The starting design is a helical minibinder of 94 residues, modelled against a bacterial VOC domain-containing protein.

Starting design: MSEDERLLEKAKEYRKKIKEAGGDYKKKLAALVSIYESMSPEEKELQAEFKKEFLEARKKGKYSSKSSRSVSEDFGEFFFNKLEKYAKEQLAKQ

Target: MTNCLALVTFLTDDYDKAIAWFQTALGFVLLEDSDMGGGKRWVRMAPYPKSETAFLIAKAIGNQADSIGRQAGGRVGHFLFTDDFDGMIARMQSASVVFRESPRNEPYGKVVVFEDLHGNPWDLMQPAKT

Structure prediction before any mutation:
Amino acid sequence: MTNCLALVTFLTDDYDKAIAWFQTALGFVLLEDSDMGGGKRWVRMAPYPKSETAFLIAKAIGNQADSIGRQAGGRVGHFLFTDDFDGMIARMQSASVVFRESPRNEPYGKVVVFEDLHGNPWDLMQPAKT
Amino acid sequence: MSEDERLLEKAKEYRKKIKEAGGDYKKKLAALVSIYESMSPEEKELQAEFKKEFLEARKKGKYSSKSSRSVSEDFGEFFFNKLEKYAKEQLAKQ
Repeated sequence: MTNCLALVTFLTDDYDKAIAWFQTALGFVLLEDSDMGGGKRWVRMAPYPKSETAFLIAKAIGNQADSIGRQAGGRVGHFLFTDDFDGMIARMQSASVVFRESPRNEPYGKVVVFEDLHGNPWDLMQPAKT
Repeated sequence: MSEDERLLEKAKEYRKKIKEAGGDYKKKLAALVSIYESMSPEEKELQAEFKKEFLEARKKGKYSSKSSRSVSEDFGEFFFNKLEKYAKEQLAKQ
């Protein structure tokens, strides 16, 4: 057995909003949505069906709500790699995704900061070919 | 009909489409996508310009995070309101 980072938490106040946003804006797939009772759901989403790592969409409770949209304290907390930078931007623009800057060409690739549904900043990156 | 009158009517049409989605977030997202795909190049240019103003308003605390509204909902509302206001201002100059 090889160790794997299986799930990364995404905090939300609305499971269905998060699912819809990830599907529409980023084209992620819903892997699982199971009722756990008591208003809790086990919701996994990923860029594609066999992704090694997935998001666990988790409904914030108590003081966790203060972290919605600020999971990395205002810094970029997620990095989405793509082989179709312009196509991903066009998709996100159609869903009214807010980009914090104009796209940049860096030695390591193309990059632009965008916001998810809650305002967490992400990098969209197309790595430079080696 | 003048270009500014047409723009005013488009702004009202966009707001109507969003209102028709009601509280259904999936329908609201679909409406935003449909609106964007139907926008002219000039309207998309205006949206890009107004985005700068939206970002500045957020830096000043408008559209604070206490609401359960998504960023796309806030920006959509800002854009349609701004587009209508812009069109009215252009018509008033004539």

The binder's second helix lies across two helical stretches of the target. Binder Y25, K26 and L29 gather around target A20, while binder V33 and Y36 cover target Q93 to A95. From the third helix, binder F54 rests on target V98 and binder R58 pairs with target E115. In the fourth helix, binder V71, S72 and F75 meet the target loops carrying S96, V98 and L117, and binder E73 forms a salt bridge with target K17.

However plausible they look, all structures and binding effects here are computed, not measured. Each trial makes one edit to the baseline, the best binder so far.

How does Q47Y affect the binder's affinity for the target? Predicted affinity falls sharply. Binder Q47, in the third helix, has no steady target contact, yet with tyrosine there the complex cannot be modelled reliably. No lost contact explains this, and the starting design remains the baseline.

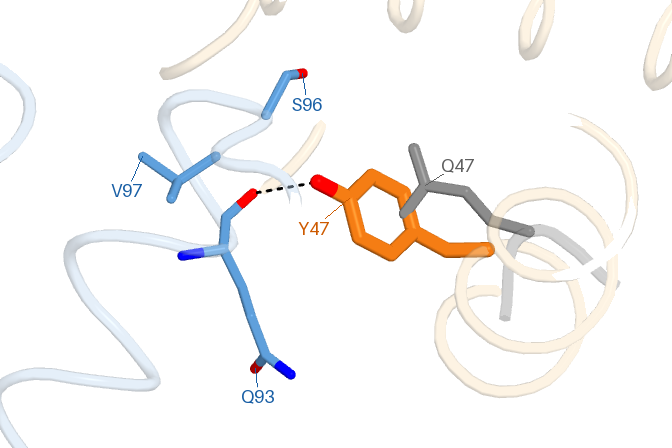
Q47Y near target Q93, S96 and V97, with the old side chain in gray, the new one in orange and target residues in blue. These views use one predicted model apiece and draw its polar contacts as dashes; only those that persist from model to model count as bonds in the text.

Is V33T likely to make the binder stickier? No, it is predicted to be much less sticky. Valine in the second helix sits against target S94 and A95. Threonine keeps S94 and hydrogen-bonds to its backbone but gives up A95, while binder F54 loses target V98 and binder S72 loses its bond to target A95. The new polar contact apparently cannot repay these losses, so valine stays.

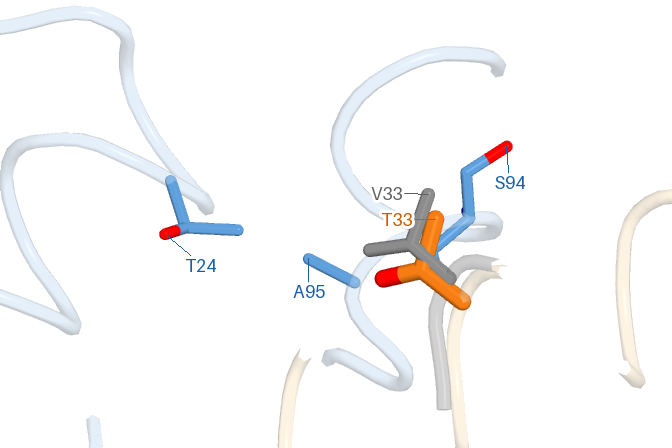
V33T beside target T24, S94 and A95.

Can the Y36R variant out-bind the baseline? No, it is predicted to fall far short. Tyrosine in the second helix lies against target Q93 and S94 and hydrogen-bonds to Q93. With arginine, no dependable binding arrangement emerges, suggesting that a flexible, charged chain is a poor substitute for the flat ring.

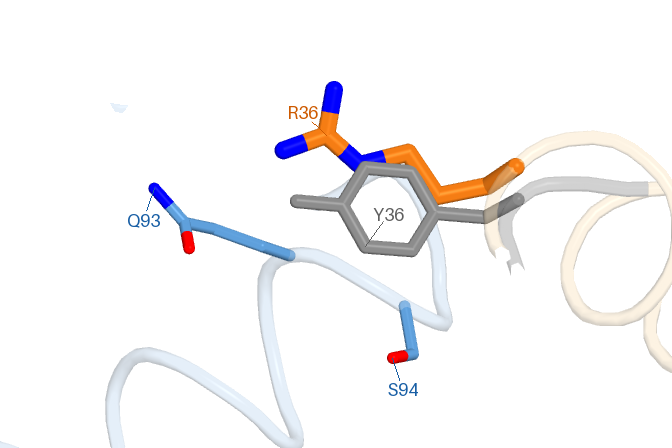
Y36R beside target Q93 and S94.

What is the binding verdict on A48P? It is favorable, with much stronger predicted binding. Neither alanine nor proline makes steady target contact from this third-helix position. Elsewhere, binder Q47 gains a hydrogen bond to the backbone of target Q93, and binder S72 gains one to target W21. Proline restricts the backbone and often bends helices, so it may help by repositioning its neighbors. A48P joins the baseline.

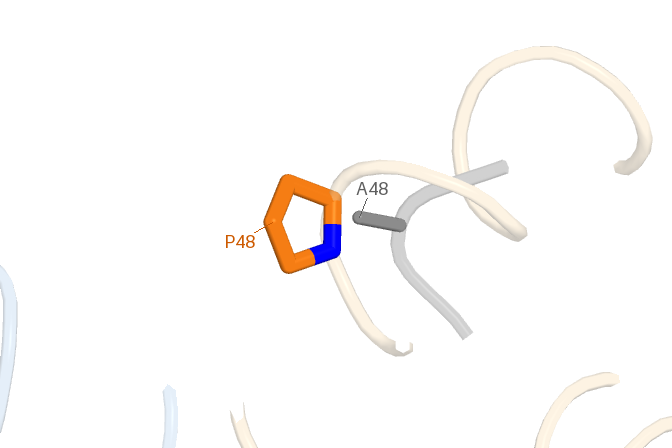
A48P, with no target residue close enough to be drawn.

What does Q47F do to affinity? Computed affinity drops steeply. Glutamine now lies against target Q93 and bonds to its backbone, whereas phenylalanine only grazes that residue and has no polar group to offer. The bond from binder S72 to target W21 also disappears. Losing both recently gained bonds may account for the drop.

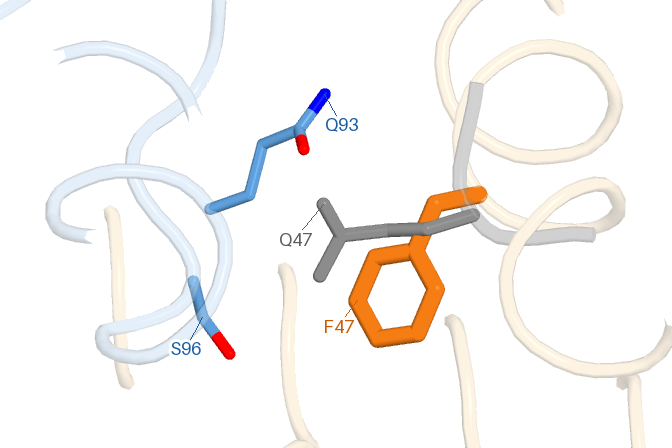
Q47F near target Q93 and S96.

Should A57E make the binder stickier? No, predicted binding is about the same. This third-helix position has no lasting target contact as alanine or glutamate, so the added charge seems to find no partner. The baseline keeps alanine.

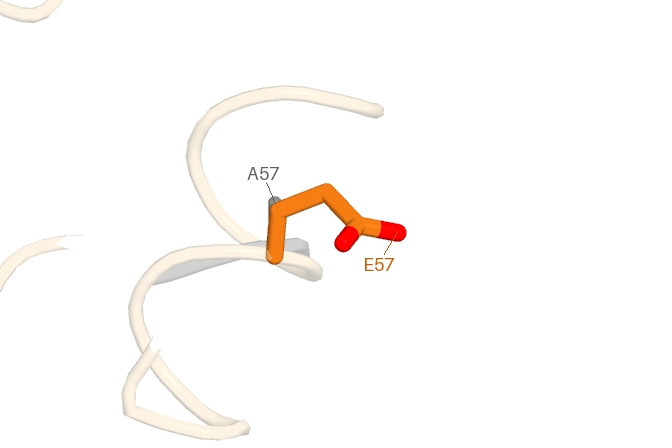
A57E, with no target residue near enough to appear.

Can F75L bind better than the baseline? No, its modelled binding is far weaker. Phenylalanine in the fourth helix covers target S96 and V98, and the leucine variant cannot be placed on the target with confidence. Leucine is also hydrophobic, so the ring's breadth and shape probably matter here.

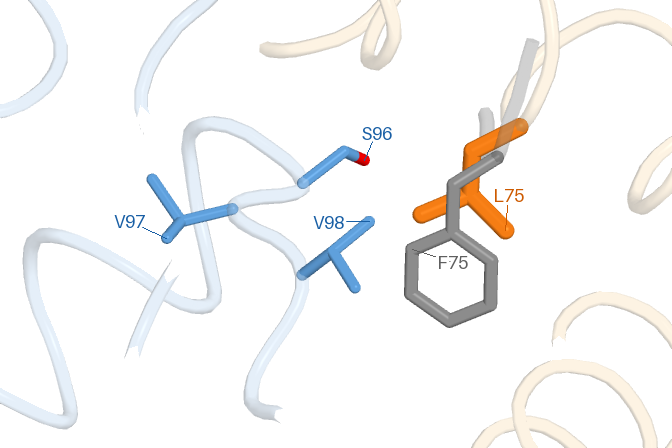
F75L beside target S96, V97 and V98.

What is the verdict on Q47V? It is unfavorable, with much weaker binding expected. Valine loses glutamine's hold on target Q93. Binder V33 also parts from target S94, and binder K51 loses a hydrogen bond to the backbone of target F99. The short, branched side chain may both lack reach and unsettle the helix.

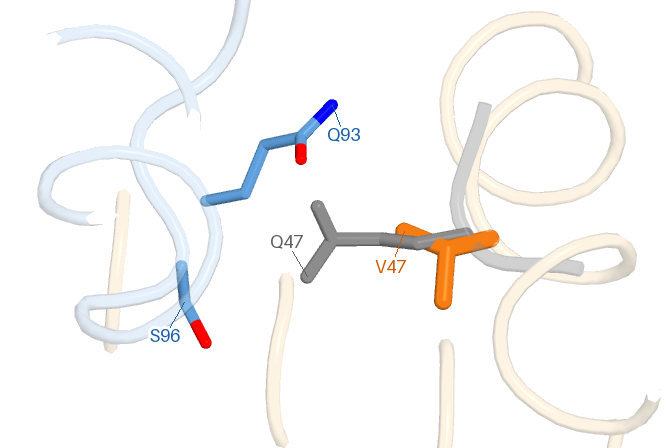
Q47V near target Q93 and S96.

How does affinity respond to V33Y? It decreases greatly in the prediction. Tyrosine still touches target S94 and A95 and adds target T24, while binder E37 gains contact with target S94. However, the backbone bond from position 33 to that serine is lost, as are the bonds from binder Y36 and K51 to target Q93 and F99. Taken with V33T, this suggests a site suited to a side chain that is both compact and nonpolar.

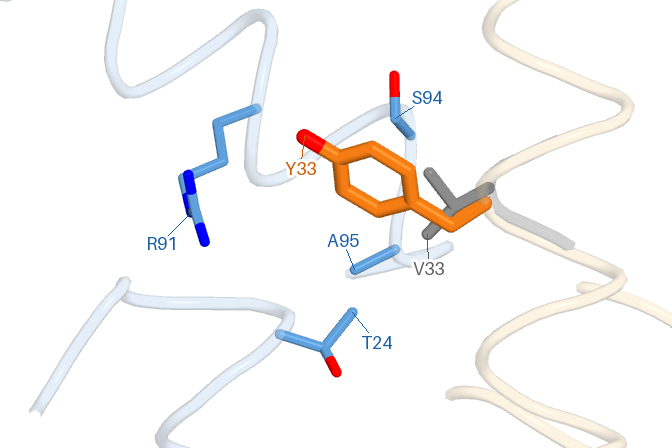
V33Y among target T24, R91, S94 and A95.

Is K51N likely to tighten the binder's grip? Yes, it is predicted to be stickier. Asparagine keeps lysine's hydrogen bond from the third helix to the backbone of target F99, though it no longer rests against that residue. Binder L55 now meets target R100. Binder Q47 moves its bond from the backbone to the side chain of target Q93, and binder Y36 loses its bond there. The shorter side chain may let the helix settle more comfortably. K51N joins A48P in the baseline.

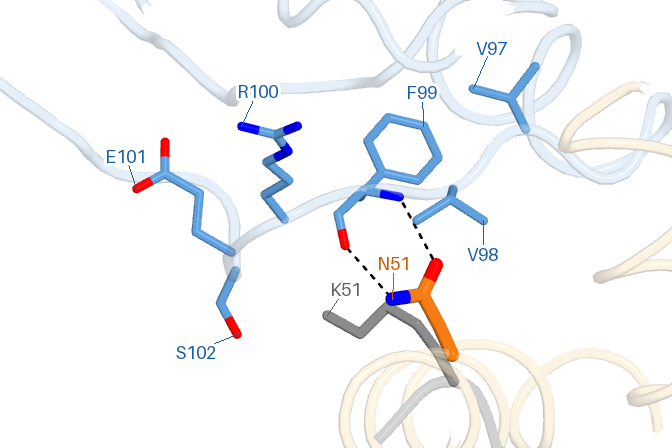
K51N beside the target stretch from V97 to S102.

Can the K26W variant outdo the baseline? No, predicted binding falls far short. Lysine in the second helix leans on target A20, and tryptophan leaves the binder without a convincing placement. The bulky, rigid ring may not fit where a slender chain does.

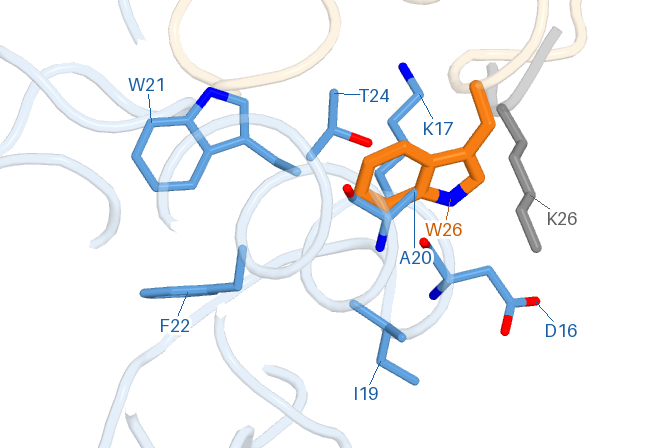
K26W overlaid on the earlier design's pose, near target K17, A20, W21 and T24.

What is the binding verdict on Y36F? It is indifferent, with no real change predicted. Phenylalanine covers target Q93 and S94 just as tyrosine does, and in this baseline the hydroxyl has no target hydrogen bond to lose. Together with Y36R, this points to the ring as the useful part. The baseline keeps tyrosine.

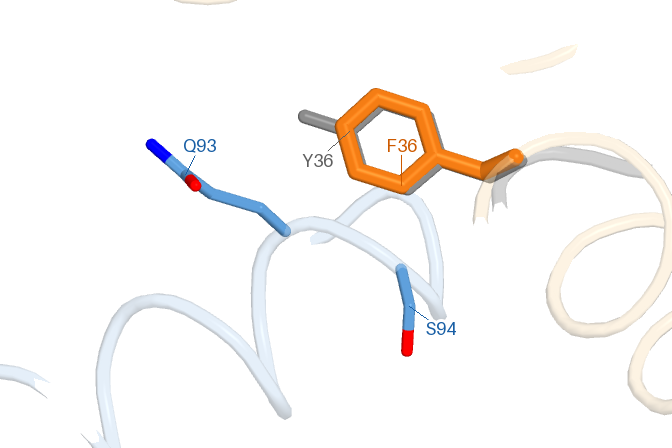
Y36F beside target Q93 and S94.

What effect does E73W have on affinity? Modelled affinity drops heavily. Glutamate in the fourth helix pairs with the positive charge of target K17, and with tryptophan no reliable complex is found. The lost salt bridge, the added bulk or both could be responsible.

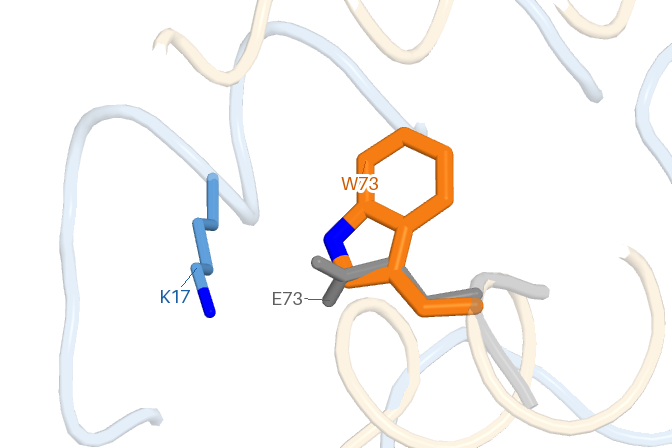
E73W overlaid on the earlier design's pose, beside target K17.

Is Q47Y likely to make the binder stickier when A48P and K51N are present? No, predicted binding is essentially unchanged. Tyrosine gives up glutamine's hydrogen bond to target Q93, but lies against target Q93 and F99 and bonds to the backbone of target V97. Binder Y36 regains its bond to target Q93, while binder V33 loses target A95. These exchanges appear to cancel, and glutamine stays. The same edit is very costly in the starting design, so its effect depends on the surrounding sequence.

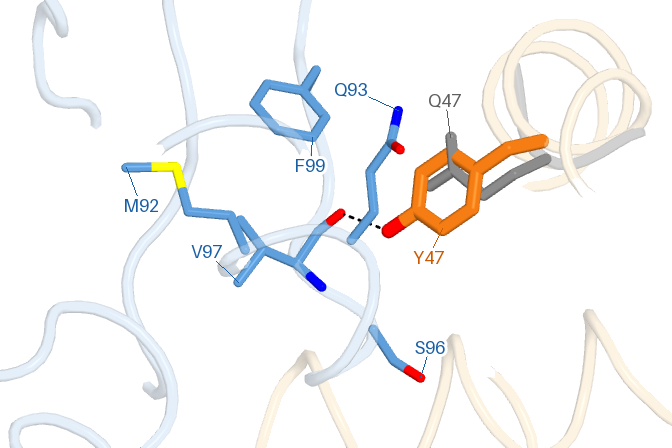
Q47Y among target M92, Q93, S96, V97 and F99.

Can S72N out-bind the baseline? No, it is expected to bind far more weakly. Serine in the fourth helix nestles against target S96 and hydrogen-bonds to target W21 and the backbones of target A95 and S96. With asparagine, the binder's placement becomes uncertain. Although also polar, asparagine is probably too large for this close network.

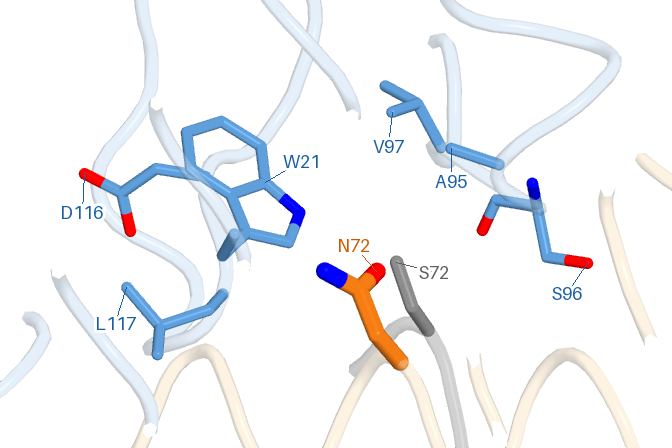
S72N overlaid on the earlier design's pose, near target W21, A95, S96 and L117.

What is the verdict on F54D? It is unfavorable, with far weaker computed binding. Phenylalanine in the third helix covers target V98, whereas aspartate holds no steady contact and the binder shifts. Binder Y25 trades target A20 for D16, binder L32 picks up target A95 and S96, and binder L29 and V33 lose target W21 and A95, respectively. A small, charged group seems ill suited to covering a nonpolar valine.

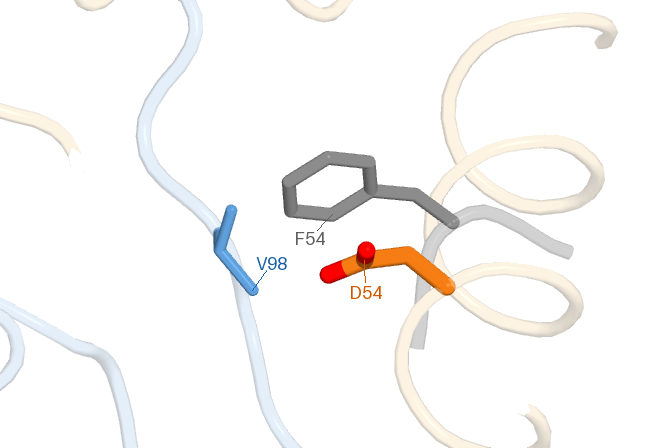
F54D beside target V98.

The best design overall carries A48P and K51N. It has a confidently modelled interface and is predicted to bind far better than the start.

Final design: MSEDERLLEKAKEYRKKIKEAGGDYKKKLAALVSIYESMSPEEKELQPEFNKEFLEARKKGKYSSKSSRSVSEDFGEFFFNKLEKYAKEQLAKQ

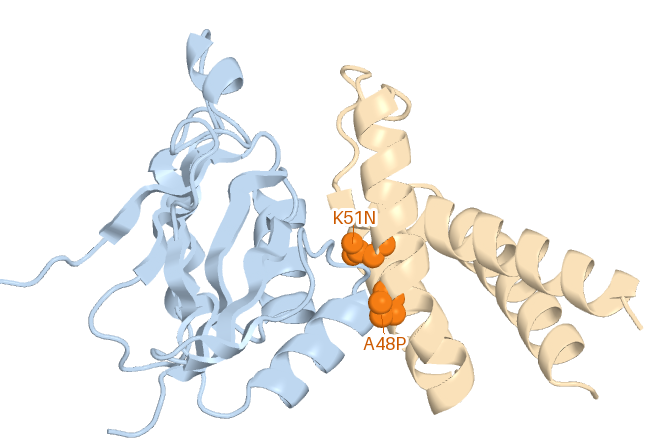
The whole final complex, with the target in pale blue, the binder in pale orange and the side chains that differ from the start as orange spheres.

Against this target, the predictions favor aromatic rings at binder positions 54 and 75 over target V98, and tyrosine or phenylalanine at binder position 36 over target Q93 and S94. They also favor compact, nonpolar binder V33 against target S94 and A95, and slender binder K26 beside target A20. The preferred polar contacts are specific: small binder S72 bonding to target W21 and nearby backbone, acidic binder E73 facing target K17, and binder N51 bonding to the backbone of target F99. Proline is favored at binder position 48 despite making no steady contact. Next to it, glutamine suits target Q93, and tyrosine matches it in the design carrying both retained edits.

The predictions argue against bulkier side chains at binder positions 26, 33, 72 and 73, charged replacements for the rings at 36 and 54, and phenylalanine or valine at 47. Even edits that look mild, such as V33T and F75L, carry a large predicted cost in binding.